User: The target is a DUF59 domain-containing protein from Chloroflexota.

Target sequence: MSEQTNTSSPKPNRPEWEARKTHPKLAEQAEKALRTVVDPELGMDVVTLGLIRNLQIFDESANLVMILTTPFCPYGPAILEAARRKVEEALQKPTTIELGEEIWERDMMEEGAAEMLGLW

Starting nanobody, numbered sequentially along the chain: QVQLVETGGGSVQAGDSLTLSCAASERLSDNALMGWYRQVPGKEREPVAALFWSTGRTNYADSVEGRFTISRDNAKNTMYLRMSSLKPEDTAVYYCAALEIYRLRPPVLYWGQGTQVTVSS

Backbone model:
């Protein structure tokens, strides 16, 4: 619906992951790992782009909910798998990935990211 | 391995309607995304419509919203694109795509062979 350009005020775009409440230290580790996964079209990591919509951590597994900037991006399968592997490695837990149903919008990006891409 | 077969393309006049079909060779996973892209020669493929297979939730490109309708028939593993109020600008090769998310193996993106839609003014 409405897209917001970066004008003057901060726009929170960080989704609230369940894991941040249940396993804050592990969620921080997973976030650091996920920031190494880069979308080659936009040159930014998947967390900065707001592509990681949820992380759930259980006793013996984890589930990652992720979206893509463009449906059917040719890099999509690789980005999804890289994100899954990074979380799995960081948490030392078998990790599944789920495609979220949200449509990516520029206001999902972290503050300042749109300016770096020239998306005023 | 999933194979996607498009049918229903053809030549029509502006204002006409046309329905495309995309049959999948296997039952799709619950977390599959299916959709349509189109490509005008010399340009990149652009998204047209997408459908989350299990829930039926749909999304449309701005240029087709209100004119095109994506739907599915789970029993037949078939997705449809009903295109109404067609314009010459809709002329393109239309591709069916499926992004499969598997539990025990990496995600895979499948494409169909494409079907031509030509809209004459």
């Amino acid at each position: 619906m409405s897209e917001q350009t970066n004008t003057s005020s901060p726009k929170p775009n960080r989704p609230e992951w369940e894991a941040r409440k249940t396993h804050p230290k592990l969620a921080e580790q997973a976030e650091k790992a996920l920031r190494t996964v880069v979308d080659p079209e936009l040159g930014m990591d998947v967390v900065t782009l707001g592509l990681i919509r949820n992380l759930q951590i259980f006793d013996e597994s984890a589930n990652l909910v992720m979206i893509l900037t463009t449906p059917f991006c040719p890099y999509g399968p690789a980005i999804l798998e890289a994100a899954r592997r990074k979380v799995e490695e960081a948490l030392q837990k078998p990790t599944t990935i789920e495609l979220g149903e949200e449509i990516w919008e520029r206001d999902m990006m972290e503050e300042g990211a749109a300016e770096m891409l020239g998306l005023w | 391995q999933v194979q996607l077969v498009e049918t229903g393309g053809g030549s029509v006049q502006a204002g006409d309607s046309l329905t495309l079909s995309c049959a999948a060779s296997e039952r799709l996973s619950d977390n599959a995304l299916m959709g349509w892209y189109r490509q005008v020669p010399g340009k990149e493929r652009e998204p047209v419509a997408a459908l989350f297979w299990s829930t039926g939730r749909t999304n449309y490109a701005d240029s087709v919203e209100g004119r095109f309708t994506i739907s599915r028939d789970n029993a037949k593993n078939t997705m449809y694109l009903r295109m109404s109020s067609l314009k010459p600008e809709d002329t393109a090769v239309y591709y069916c795509a499926a992004l499969e998310i598997y539990r025990l193996r990496p995600p895979v993106l499948y494409w169909g062979q494409g079907t031509q839609v030509t809209v004459s003014s």

Model: All structures and binding outcomes here are computed predictions, not measurements.

User: The first trial is I101V. The binder's Ile101, in CDR3, rests against the target's Ile97 and Leu99. Briefly, what is predicted for binding?

Model: It improves, and Val101 is carried forward. Valine keeps both contacts and adds the target's Glu98. A shorter branched side chain probably sits more comfortably against this strand.

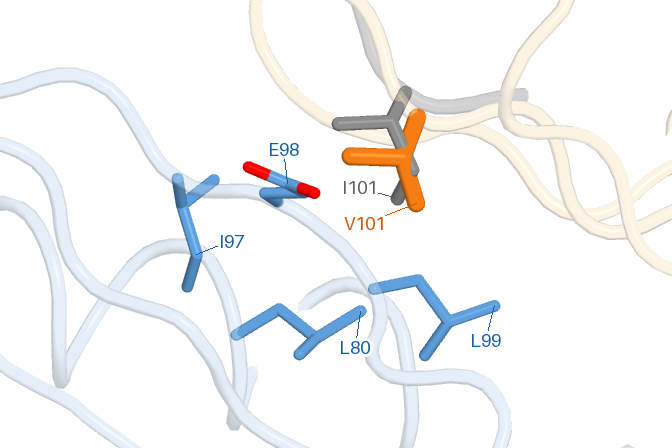
I101V beside Ile97, Glu98 and Leu99, with the old side chain gray, the new one orange and target residues blue. Throughout, dashed lines are the polar contacts of just the one model drawn; the discussion ignores those that don't recur across predictions.

User: What verdict would you give V101I with P107L? In CDR3, Val101 lies along that strand, and Pro107 meets the target's helical Pro77 and Leu80.

Model: Very unfavourable; predicted binding drops sharply, and no reliable complex emerges. The starting design tolerates Ile101, so suspicion falls on Leu107, which may crowd the helix or remove a bend that proline holds.

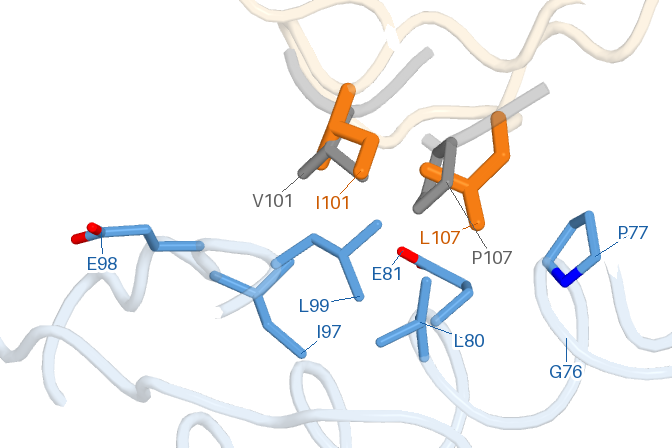
P107L and V101I near the target's Pro77, Leu80, Ile97 and Leu99.

User: Next come G35F and P107I. Gly35, in CDR1, only grazes the target's Phe72, while Pro107 lies on the helix. How does this compare with the best design so far?

Model: It is predicted to bind worse. Phe35 reaches the target's Pro71 and Phe72, and Ile107 adds Glu81, but the binder shifts and its Leu33 and Tyr37 lose Phe72. The new ring may displace them, though either substitution could contribute.

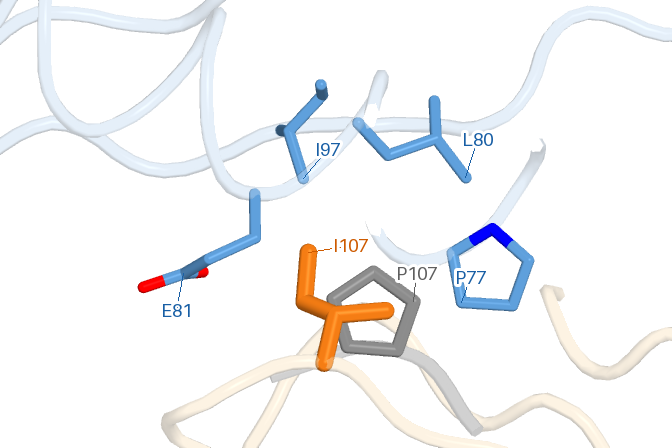
P107I with the target's Pro77, Leu80 and Glu81.

User: What is the expected affinity change for V101F with V108I? Val101 covers the target's Ile97 to Leu99, and Val108, also in CDR3, just brushes Pro77.

Model: A large decrease, with no dependable binding pose. Phenylalanine may be too bulky for the strand, but its effect cannot be separated from that of Ile108.

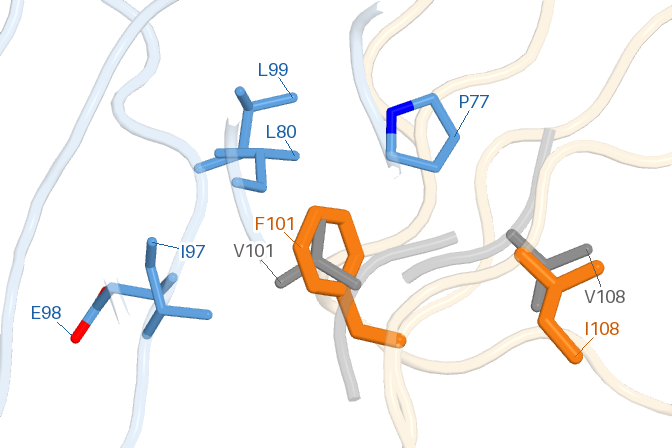
V101F and V108I near the target's Pro77, Ile97 and Leu99.

User: In CDR2, Thr55 touches and hydrogen-bonds to the target's Glu101. Briefly, T55V and binding?

Model: No real effect is predicted, so Thr55 stays. The similarly shaped valine keeps the contact without the hydrogen bond, suggesting that this bond adds little.

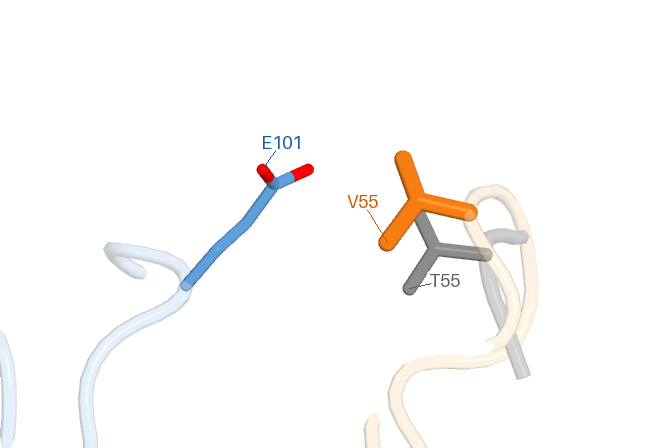
T55V beside the target's Glu101.

User: Your verdict on L33Y? Leu33, in CDR1, touches the target's Pro71, Phe72 and Leu99.

Model: Neutral; predicted binding is about flat, and Leu33 stays. Tyrosine keeps Pro71 and Phe72, while the binder's Phe52 takes over contact with the target's Leu99. There seems to be room for a ring, but no reward.

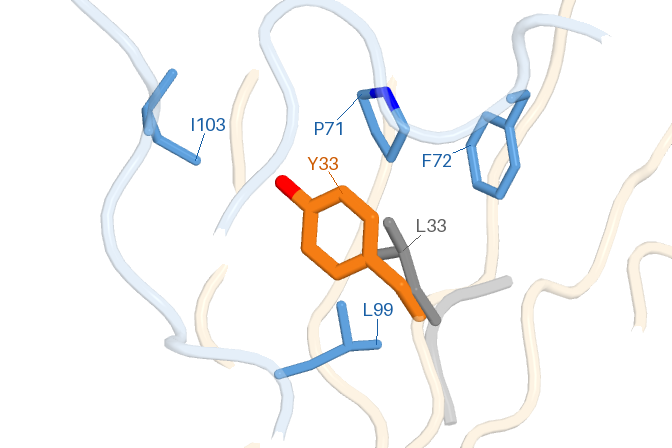
L33Y with the target's Pro71, Phe72 and Leu99.

User: V101G removes the side chain lying against the target's Ile97, Glu98 and Leu99. How does that compare with the best design so far?

Model: It is predicted to bind far worse, without a credible pose. Glycine offers no hydrophobic cover and may loosen CDR3, so this position appears to need a modest nonpolar side chain.

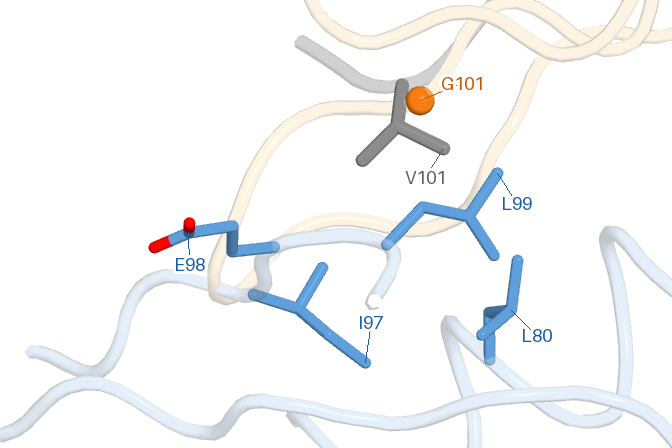
V101G laid onto the earlier design's pose, near the target's Ile97, Glu98 and Leu99.

User: What affinity change is expected from N31V with N59F? Asn31, in CDR1, hydrogen-bonds to the backbone of the target's Leu99, and Asn59, in CDR2, touches Ile103.

Model: A decrease. Phe59 still meets Ile103, but Val31 makes no lasting contact. The binder's Leu99 and Val101 also lose the target's Leu99, although Ala32 gains it. The missing hydrogen bond may have anchored this strand, but neither substitution is tested alone.

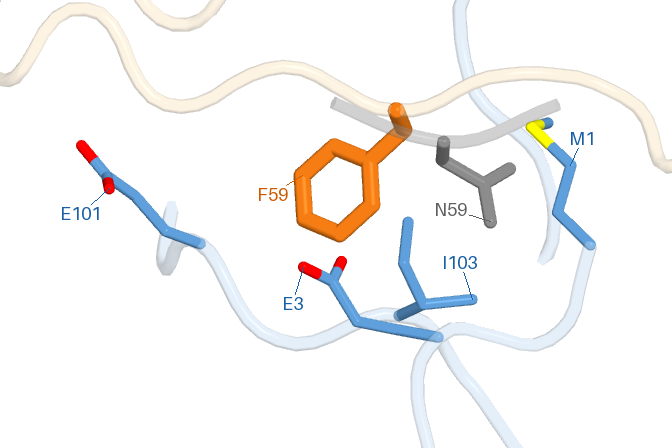
N59F near the target's Glu101 and Ile103.

User: Now G35Y alone, where glycine scarcely reaches the target's Phe72. Briefly, what happens to binding?

Model: It is severely impaired in the prediction. Tyr35 contacts Pro71 and Phe72 and hydrogen-bonds to the Pro71 backbone, yet the binder shifts. As with Phe35, its Leu33 and Tyr37 lose Phe72. Glycine probably leaves space that this target loop needs.

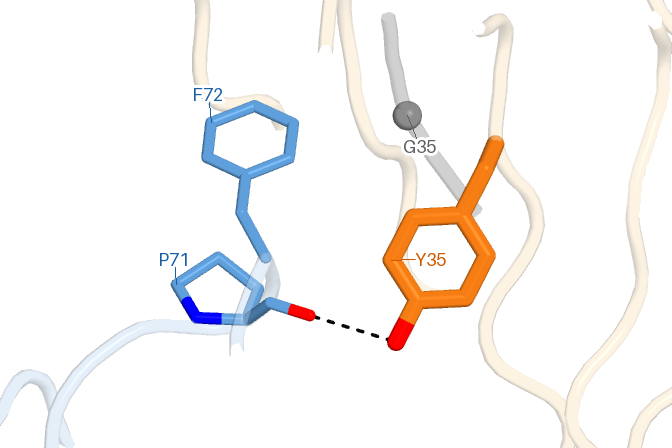
G35Y against the target's Pro71 and Phe72.

User: What is the verdict on N31K with L33E? Asn31 bonds to the backbone of the target's Leu99, and Leu33 touches that residue, Pro71 and Phe72.

Model: Strongly unfavourable; predicted binding falls a long way. Lys31 forms salt bridges with the target's Glu98 and Glu101 but gives up the backbone bond, while Glu33 sits against Pro71 and Phe72. The binder's Thr55 loses Glu101 and Trp111 loses Phe72. Exposed salt bridges may not repay the lost bond and a charge on a hydrophobic patch.

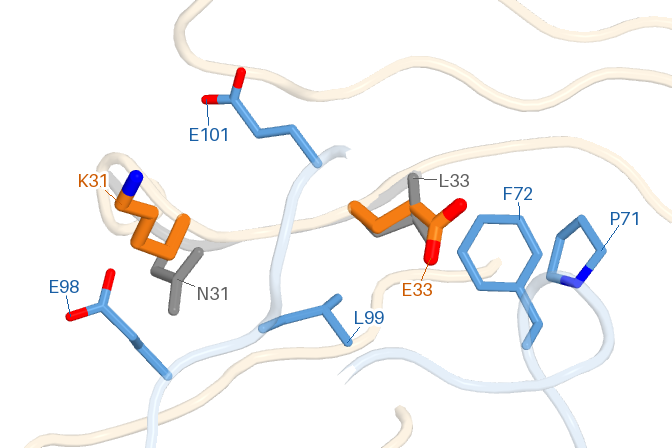
L33E and N31K with the target's Pro71, Phe72, Glu98, Leu99 and Glu101.

User: L104N and V108G both change CDR3. Leu104 has no consistent target contact, and Val108 only skims Pro77. How does this compare with the best design so far?

Model: It is predicted to bind better, and both substitutions are carried forward. Neither residue gains a contact; elsewhere, Asn31 picks up the target's Glu98 and Leu33 lets go of Leu99. These contacts do not explain the gain. CDR3 may settle more easily, but neither substitution can claim the credit.

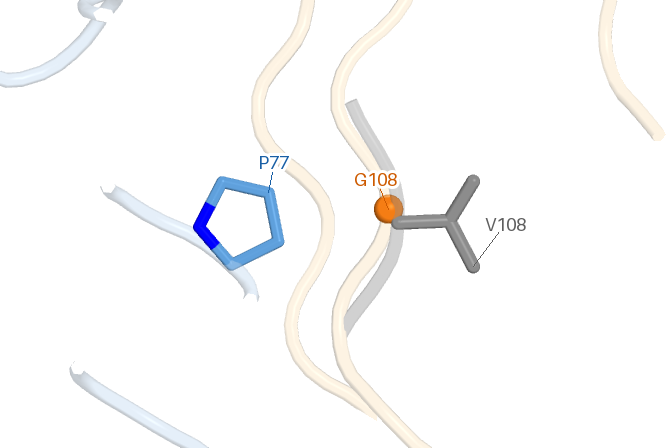
V108G near the target's Pro77.

User: What is the expected affinity change for D30S with L33R, both in CDR1? Asp30 has no stable contact, and Leu33 now touches the target's Pro71 and Phe72.

Model: A decrease. Ser30 stays clear and Arg33 keeps both contacts, but the binder's Thr55 loses packing against Glu101, and Asn59 loses Ile103. A charge may suit this nonpolar loop poorly, though Ser30 could also matter.

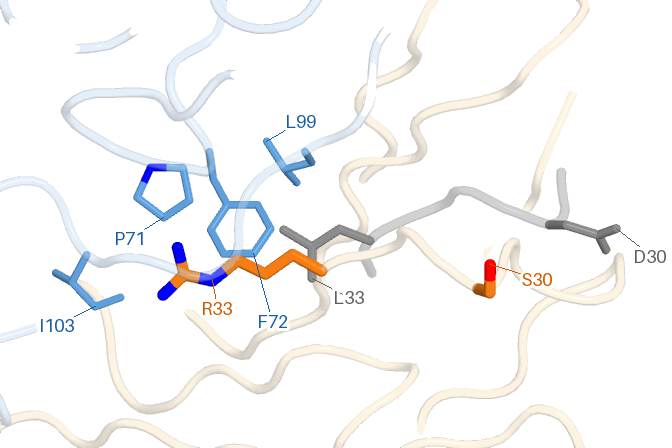
L33R and D30S near the target's Pro71, Phe72 and Leu99.

User: Briefly, R57K with L109I? Arg57, in CDR2, hardly meets the target's Glu101, while Leu109, in CDR3, rests on Phe72 and Pro77.

Model: The pair impairs predicted binding. Lys57 gains a hydrogen bond to the Glu101 backbone and Ile109 keeps the same partners, so the contacts leave the decline unexplained.

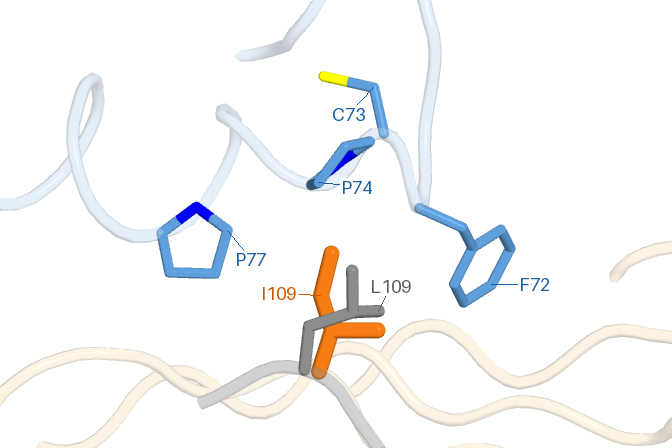
L109I with the target's Phe72 and Pro77.

User: And your verdict on L33R with L99F? Leu33 touches the target's Pro71 and Phe72. The binder's Leu99, in CDR3, sits among the target's Phe72, Pro77, Leu80 and Leu99.

Model: Very unfavourable; predicted binding goes far down. Phe99 additionally reaches the target's Leu68 and Gly76. Arg33 trades Pro71 for the target's Leu99 and a hydrogen bond to the Gly100 backbone. The fall exceeds that of the previous Arg33 variant, hinting that phenylalanine overfills this hollow.

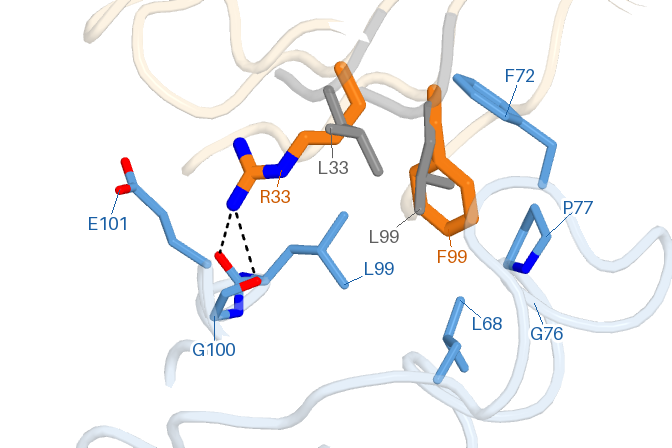
L99F and L33R with the target's Leu68, Phe72, Gly76, Pro77, Leu99 and Gly100.

User: G35K and F52I change the glycine bordering the target's Phe72 and the CDR2 phenylalanine resting on Glu101. How does this compare with the best design so far?

Model: It is predicted to bind far worse, with no trustworthy pose. Lysine would bring bulk and charge where rings already fare poorly, though losing Phe52 may contribute.

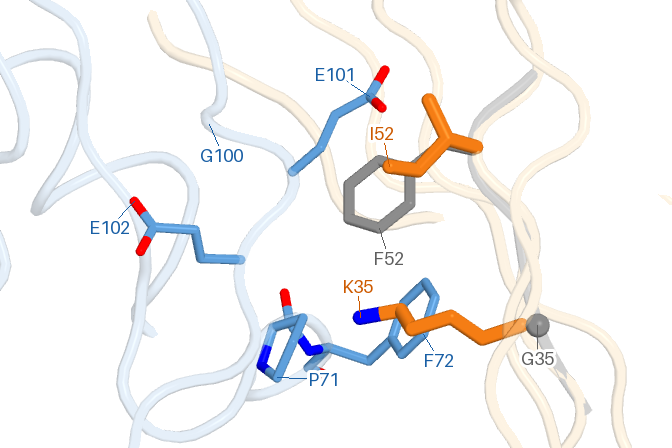
F52I and G35K laid onto the earlier design's pose, near the target's Pro71, Phe72 and Glu101.

User: Which design is best overall?

Model: The one carrying I101V, L104N and V108G, which is predicted to bind better than the start and has a confidently modelled interface.

Final sequence: QVQLVETGGGSVQAGDSLTLSCAASERLSDNALMGWYRQVPGKEREPVAALFWSTGRTNYADSVEGRFTISRDNAKNTMYLRMSSLKPEDTAVYYCAALEVYRNRPPGLYWGQGTQVTVSS

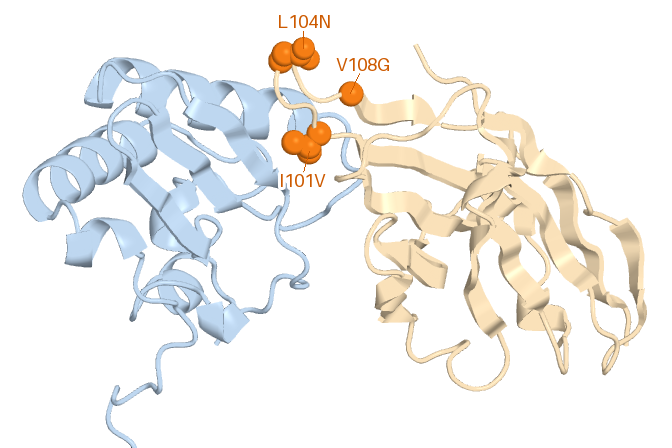
The whole final complex, target pale blue and binder pale orange, with side chains that differ from the start as orange spheres.

User: What does this target want from a binder?

Model: The predictions favor hydrophobic cover that fits without crowding. The binder's Leu33, Tyr37, Ala97, Leu99, Leu109 and Trp111 surround the target's Phe72, with Gly35 leaving room. Pro106 and Pro107 meet the helix. Along the target's strand, a small branched Val101 covers Ile97 and Leu99, while Asn31 supplies a backbone hydrogen bond. Asn104 and Gly108 are favored as a pair, and the binder tolerates Tyr33 or Val55.

Avoid large residues at binder position 35 and glycine at 101. Evidence from paired substitutions also argues against charge at 33, rings at 99 or 101, and replacing Asn31 or Pro107. Added contacts do not ensure better predicted binding, especially when they displace those around Phe72.